Side-chain preferences of a minibinder against a bacterial tyrosine phosphatase

The starting design was a helical minibinder of 73 residues that laid its second and third helices against a surface, formed mostly of loops, on the low molecular weight protein-tyrosine-phosphatase from Heliobacteriaceae.

Target sequence: MFTLLFVCTGNTCRSPMAKAIADALLAEMGQAAQIRVLSAGISAWPGAPASVHARKVMADRGLNLDGHAAASLTPSMIREADLVLTMTGSHRDRVVQMAPEQAAKVFTLKEYAGGAGDIADPFGMDEQAYQQNAGEIEGALRKALHRIMETIVGRRPTDGF

Starting design: SEDEYIDENVPGDSEDARIVRRAMREFLDFVEAMKYKDEKDQLAALVWIANMMELSPKRRRLLLRAFRKWRAQ

Folding the sequences together gives this model.
């Protein structure tokens, strides 16, 4: 079981959307049993629901965030994850600071997807900002999940990597 | 509606006013979802939202003023 952990600030906007989108994409790829997807926040309010706009935008995509409850990021979550994907470089730095020995598995989502830059914080903005944010996350996730699947296949010595 | 209350309680067209109005919207949605009625819980939530939006000291003061007006209604 490969564990993918998404991290943002509050675990109410970006990382819950990333988790929901990733779960849906993995189901489409027939890989849902191979990869467990979790999300957490560096400064979460434990138990907080996903934001109104995040729930709305996910619902418009047929994805349900109504059951989401925010979780605080802990060092043990970082250690137990096989890969940690953050929304921003600042988040990456904070995750590495919490668990420096785990730095090799921590990336921003966009850099892991072969790109650059941050997924901007939509908190406090309108529904359109969340729609654009979700589209950016999805585009990056299609590339990131493909790369993850190549990594899983290559983990065994006999598989050539 | 929340938009009408926010517009009336955070007046003006400045960037500060627009950002503070957005913070109040997040606050109202949050306390409704968490069902917080006590001032202590609501203020803790307001501080958390201010931190999430990285509000300047000036914007935090404006937000607090808007919060106190809202509670007085």
């Amino acid at each position: 079981m490969f564990t993918l952990l998404f991290v943002c600030t509050g675990n109410t906007c970006r990382s819950p959307m990333a988790k929901a989108i990733a779960d849906a994409l993995l189901a489409e790829m027939g890989q849902a049993a191979q990869i467990r997807v979790l999300s957490a926040g560096i400064s979460a309010w434990p138990g907080a629901p996903a934001s109104v706009h995040a729930r709305k935008v996910m619902a418009d995509r047929g994805l349900n965030l109504d059951g989401h409850a925010a979780a605080s990021l802990t060092p043990s979550m970082i250690r137990e994850a096989d890969l940690v994907l953050t929304m921003t470089g600042s988040h990456r730095d904070r995750v590495v600071q919490m668990a420096p020995e785990q730095a090799a598995k921590v990336f921003t989502l966009k850099e892991y997807a072969g790109g650059a830059g941050d997924i901007a914080d939509p908190f406090g903005m309108d529904e359109q900002a969340y729609q654009q944010n979700a589209g950016e996350i999805e585009g990056a996730l299609r590339k990131a999940l493909h790369r993850i699947m190549e990594t899983i296949v290559g983990r065994r010595p006999t598989d050539g990597f | 509606s929340e938009d009408e209350y926010i517009d009336e309680n955070v007046p003006g067209d400045s960037e500060d006013a627009r950002i503070v109005r957005r913070a109040m919207r997040e606050f109202l949605d949050f306390v409704e979802a968490m069902k917080y009625k006590d001032e202590k819980d609501q203020l803790a939530a307001l501080v958390w939202i201010a931190n999430m939006m990285e509000l300047s000291p000036k914007r935090r003061r404006l937000l607090l003023r808007a919060f106190r007006k809202w509670r007085a209604q």

The binder's Phe30, Tyr36, Ala44 and Trp48 gathered around target Trp45, while its Glu26, Ile49, Met52 and Met53 met target Phe123. Binder Arg22 and Asp29 touched target Gly124 and Val52, respectively. All structures were predicted, and the effect of each mutation was inferred from the modelled interface, not measured.

The first candidate changed glutamate 26 to glutamine and methionine 52 to glutamate, and ranked far worse than the start. Glu26, in helix 2, had hydrogen-bonded to the backbone of target Gly124, and Met52, in helix 3, had rested against target Thr9, Gly10 and Phe123. The mutant could not be placed reliably. Burying a carboxylate in place of methionine may have been costly, although the two mutations were not separated.

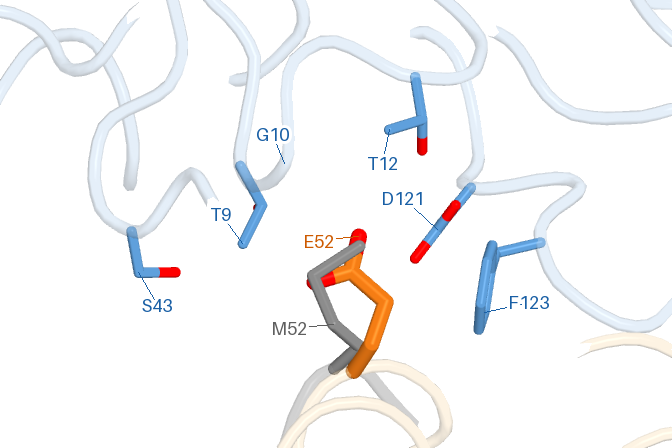
Methionine 52 to glutamate, with the old side chain gray, the new one orange and target residues, including Thr9, Gly10 and Phe123, blue. Dashes in these pictures mark polar contacts in a single prediction; the text follows the consensus of the predictions, so the two can differ.

Mutating tryptophan 48 to leucine sent computed binding sharply down. The tryptophan, in helix 3, had both packed against target Trp45 and hydrogen-bonded to the backbone of target Ser43. Leucine offers neither an aromatic face nor a side-chain donor, which may explain why no dependable binding arrangement emerged.

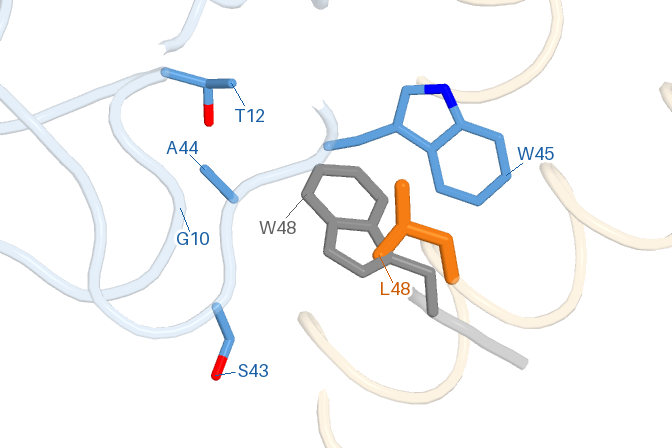
Tryptophan 48 to leucine, beside target Ser43 and Trp45.

Changing tryptophan 48 to tyrosine ranked worse than the start. Tyrosine preserved the bond to target Ser43 and the packing with target Trp45. Elsewhere, binder Ala44 lost target Trp45 and binder Ala33 gained target Pro49. An aromatic donor thus seemed a partial substitute, with the larger indole fitting better.

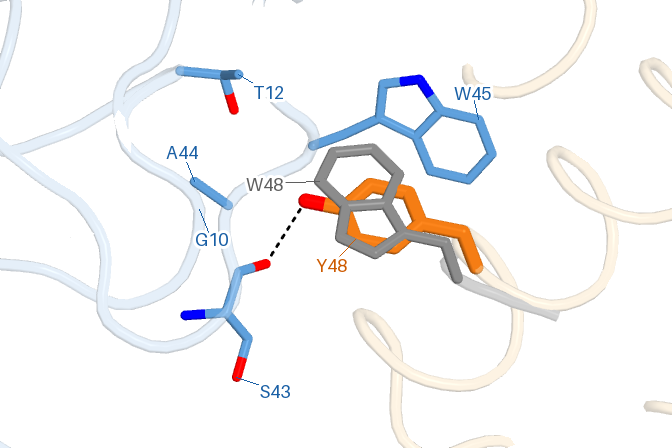
Tryptophan 48 to tyrosine, beside target Ser43, Ala44 and Trp45.

With isoleucine 49 mutated to valine, computed binding was essentially unchanged. The smaller helix 3 residue still reached target Phe123, which binder Trp48 now also touched, so the missing carbon appeared dispensable. The starting sequence remained the working design.

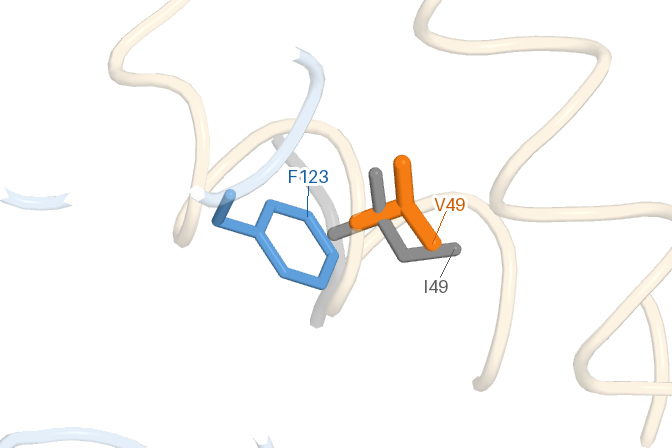
Isoleucine 49 to valine, with target Phe123.

The next candidate combined phenylalanine 30 to leucine with alanine 44 to lysine; it ranked better and became the working design. Leu30, in helix 2, kept the contacts with target Trp45 and Ala48, and Lys44, in helix 3, stayed against that tryptophan. Binder Ala33, Met34 and Ala45 gained contacts with target Pro49, Gly47 and Trp45, respectively. A smaller residue at position 30 may have let the helices settle closer, or lysine's long chain may have suited the indole, but neither mutation could be credited alone.

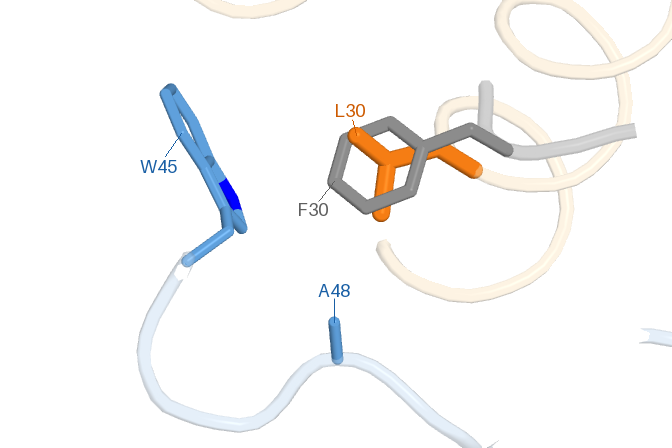
Phenylalanine 30 to leucine, with target Trp45 and Ala48.

Glutamate 26 to tyrosine, leucine 30 to methionine, lysine 44 to phenylalanine and methionine 52 to aspartate together drove computed binding far down. No trustworthy pose remained after these changes to residues facing target Trp45 and Phe123. An acid at position 52 was again a suspect, though only one of several.

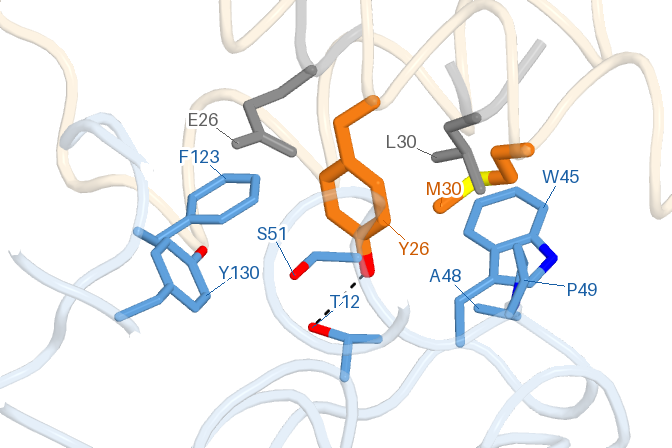
Glutamate 26 to tyrosine and leucine 30 to methionine, near target Trp45, Ala48 and Phe123.

A candidate carrying alanine 45 to glycine and methionine 53 to phenylalanine ranked far worse. Within helix 3, Phe53 retained the methionine's contacts with target Phe123 and Gly124, but Gly45 only grazed target Trp45, and binder Trp48 lost target Phe123. Glycine removes a packing methyl group and tends to destabilize helices, although the rigid phenyl ring could also have contributed.

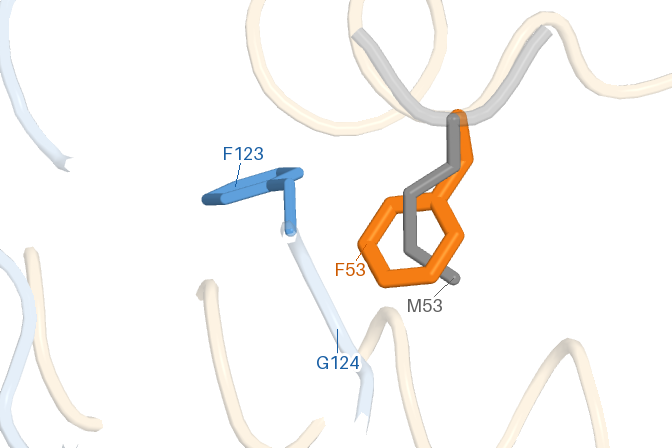
Methionine 53 to phenylalanine, with target Phe123 and Gly124.

Mutating glutamate 26 to aspartate, aspartate 29 to arginine, tyrosine 36 to valine and alanine 45 to isoleucine lowered computed binding greatly, and the binder's placement became uncertain. Aspartate may have been too short to reach target Gly124, and valine could not reproduce the hydrogen bond from loop residue Tyr36 to target Trp45. The added bulk at positions 29 and 45 offered other possible explanations.

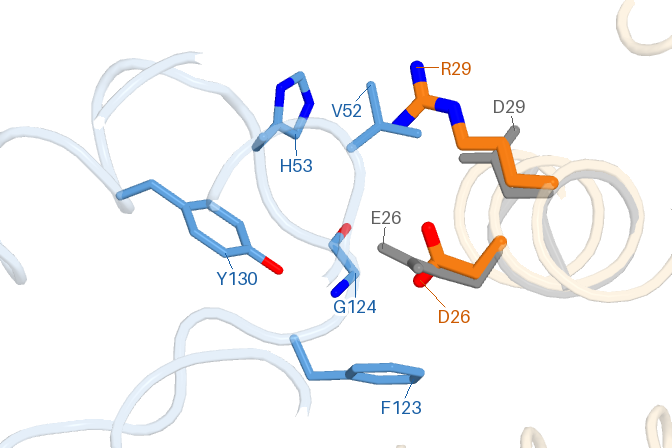
Glutamate 26 to aspartate and aspartate 29 to arginine, overlaid on the earlier design's pose near target Val52, Phe123 and Gly124.

On its own, methionine 34 to threonine ranked far worse than the working design. Methionine had extended from helix 2 to target Gly47, whereas threonine made only glancing contact with target Trp45. The short, branched, polar side chain probably lacked the reach to cover this target loop.

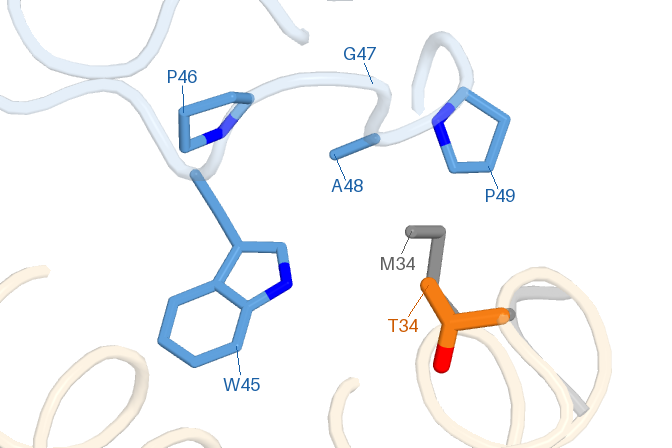
Methionine 34 to threonine, along the target loop from Trp45 to Pro49.

When arginine 22 to lysine was combined with leucine 30 to histidine, lysine 44 to leucine and alanine 45 to valine, computed binding fell steeply. Arg22 had touched target Gly124 and the others target Trp45, but the mutant found no convincing pose. A polar ring or a branched valine may have fitted poorly beside the indole.

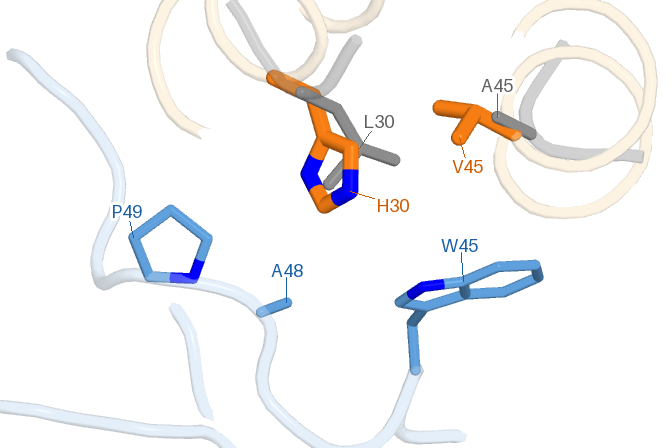
Leucine 30 to histidine and alanine 45 to valine, with target Trp45, Ala48 and Pro49.

Tryptophan 48 to tyrosine, now made in the working design containing Leu30 and Lys44, again ranked worse. Tyrosine held the bond to target Ser43 and the packing with target Ala44 and Trp45, but did not reach target Phe123, and binder Met52 lost target Gly10. In both backgrounds, the hydrogen bond was apparently only part of what tryptophan supplied.

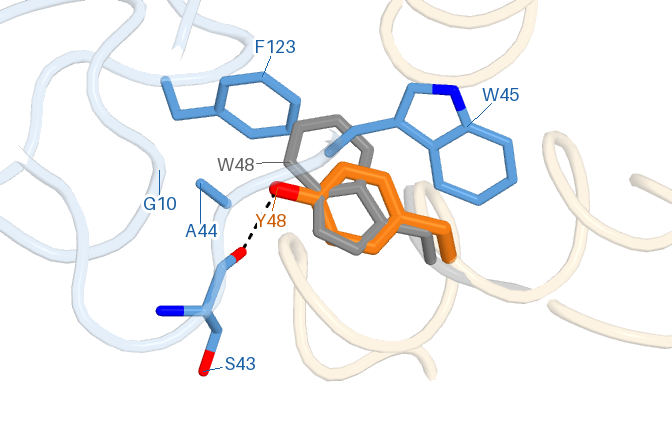
Tryptophan 48 to tyrosine, among target Ser43, Trp45 and Phe123.

Changing aspartate 41 to lysine raised computed binding, and the mutation was carried forward. The aspartate, in helix 3, had made no consistent contact, whereas lysine lay against target Trp45. Its methylene groups can cover an indole and its positive charge can interact with the ring face, so either effect might have accounted for the gain.

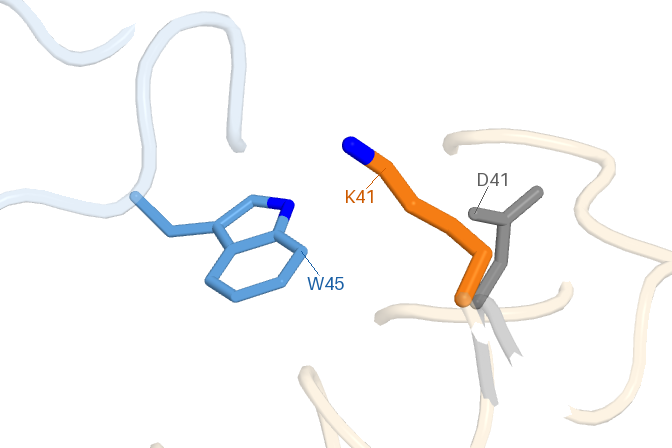
Aspartate 41 to lysine, with target Trp45.

Arginine 22 to lysine, isoleucine 49 to leucine, methionine 52 to serine and methionine 53 to leucine produced a candidate that ranked worse. Leu49 lost steady contact, Ser52 only brushed target Thr9 and Gly10, and Leu53 kept target Phe123 but not Gly124. Binder Glu26 also let go of target Gly124, and binder Leu30 of target Trp45. Binder Lys22 and Ile19 newly touched target Phe123, and binder Arg18 hydrogen-bonded to the backbone of target Gly124, but these additions apparently did not compensate.

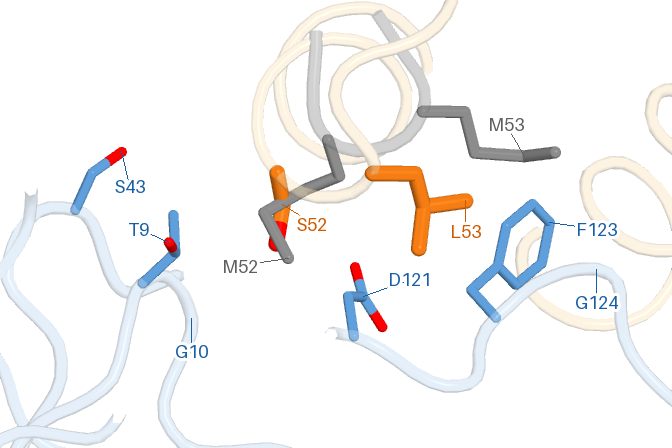
Methionine 52 to serine and methionine 53 to leucine, near target Thr9, Gly10, Phe123 and Gly124.

Aspartate 29 to glutamate left the ranking about where it was and was not retained. Either acid touched target Val52 from helix 2, and binder Trp48 lost its contact with target Phe123 at no evident cost.

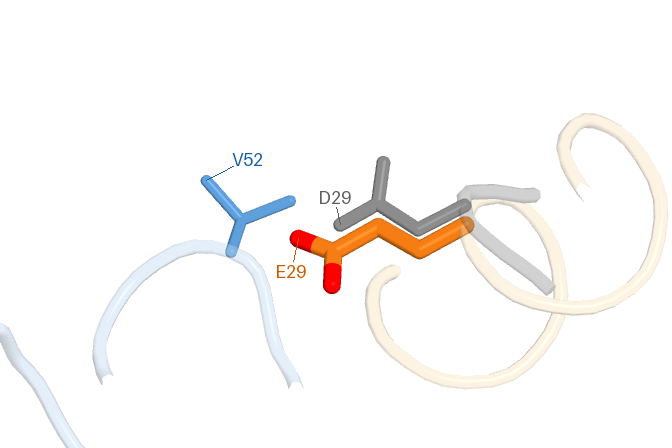
Aspartate 29 to glutamate, with target Val52.

Mutating arginine 59 to tyrosine made no appreciable difference to computed binding, so the working design stood. Neither side chain engaged the target consistently from this position in helix 4.

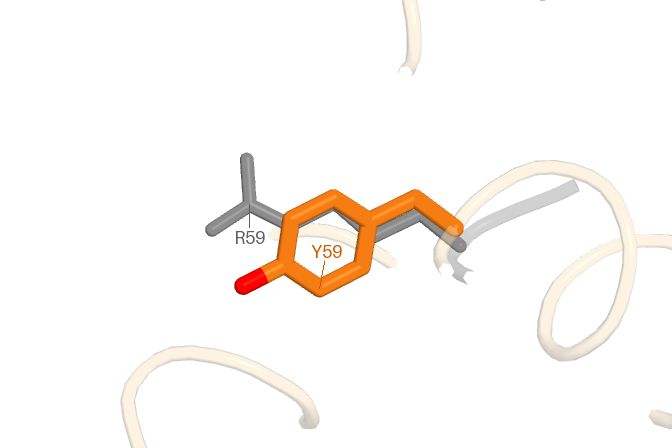
Arginine 59 to tyrosine, with no target residue near enough to be drawn.

The pairing of leucine 30 to isoleucine with tryptophan 48 to leucine ranked far worse. Both original residues had packed against target Trp45, and the mutant had no reliable pose. Leu48 alone had done the same earlier, so little could be concluded about Ile30.

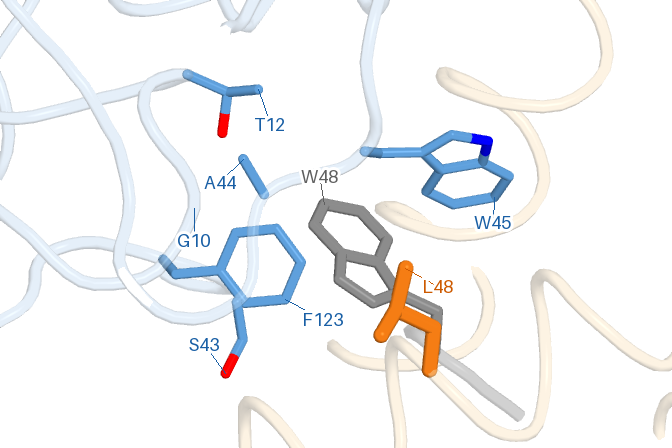
Tryptophan 48 to leucine, among target Ser43, Trp45 and Phe123.

With glutamate 2 to methionine, tyrosine 5 to leucine, aspartate 29 to glutamate and tyrosine 36 to isoleucine, computed binding went up, and all four mutations were kept. Positions 2 and 5, in helix 1, had no stable target contact before or after, and Glu29, neutral when tested alone, scarcely reached target Val52. Ile36 gave up the hydrogen bond to target Trp45 but still packed there, now joined by binder Met34, while binder Leu30 lost target Ala48. Better nonpolar packing around the indole was plausible, but the contacts did not settle the cause.

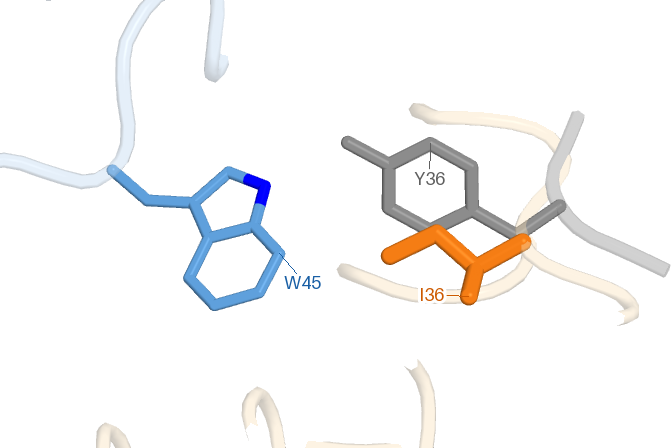
Tyrosine 36 to isoleucine, with target Trp45.

This candidate was the best overall and ranked far better than the start, from which it differed by Met2, Leu5, Glu29, Leu30, Ile36, Lys41 and Lys44. Its interface was predicted with confidence.

Final design: SMDELIDENVPGDSEDARIVRRAMREFLELVEAMKIKDEKKQLKALVWIANMMELSPKRRRLLLRAFRKWRAQ

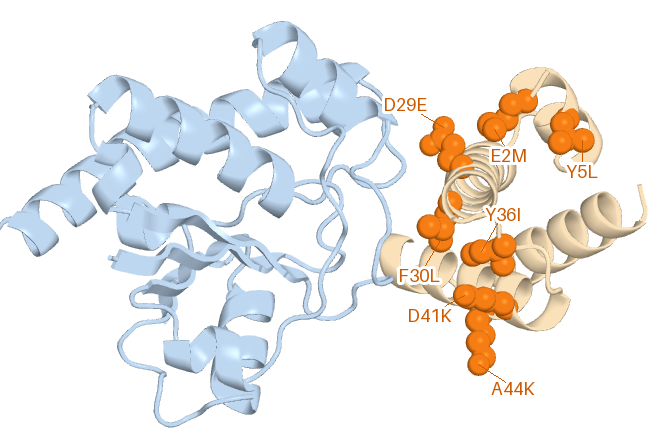
The whole final complex, with the target pale blue, the binder pale orange and side chains that differ from the start as orange spheres.

Taken together, the predictions favored a binder that enclosed target Trp45 with nonpolar side chains at positions 30, 34 and 36, a small alanine at 45 and long lysines at 41 and 44. They preferred tryptophan at 48, providing both a broad aromatic face and a hydrogen bond to the backbone of target Ser43. Around target Phe123 and Gly124, they favored keeping the binder's hydrogen-bonding Glu26 and flexible Met52 and Met53, with either isoleucine or valine at 49. The clearest changes to avoid were leucine or tyrosine at 48 and threonine at 34. Acidic or small polar residues at 52, and glycine or branched residues at 45, were also disfavored, though only ever in combination with other mutations.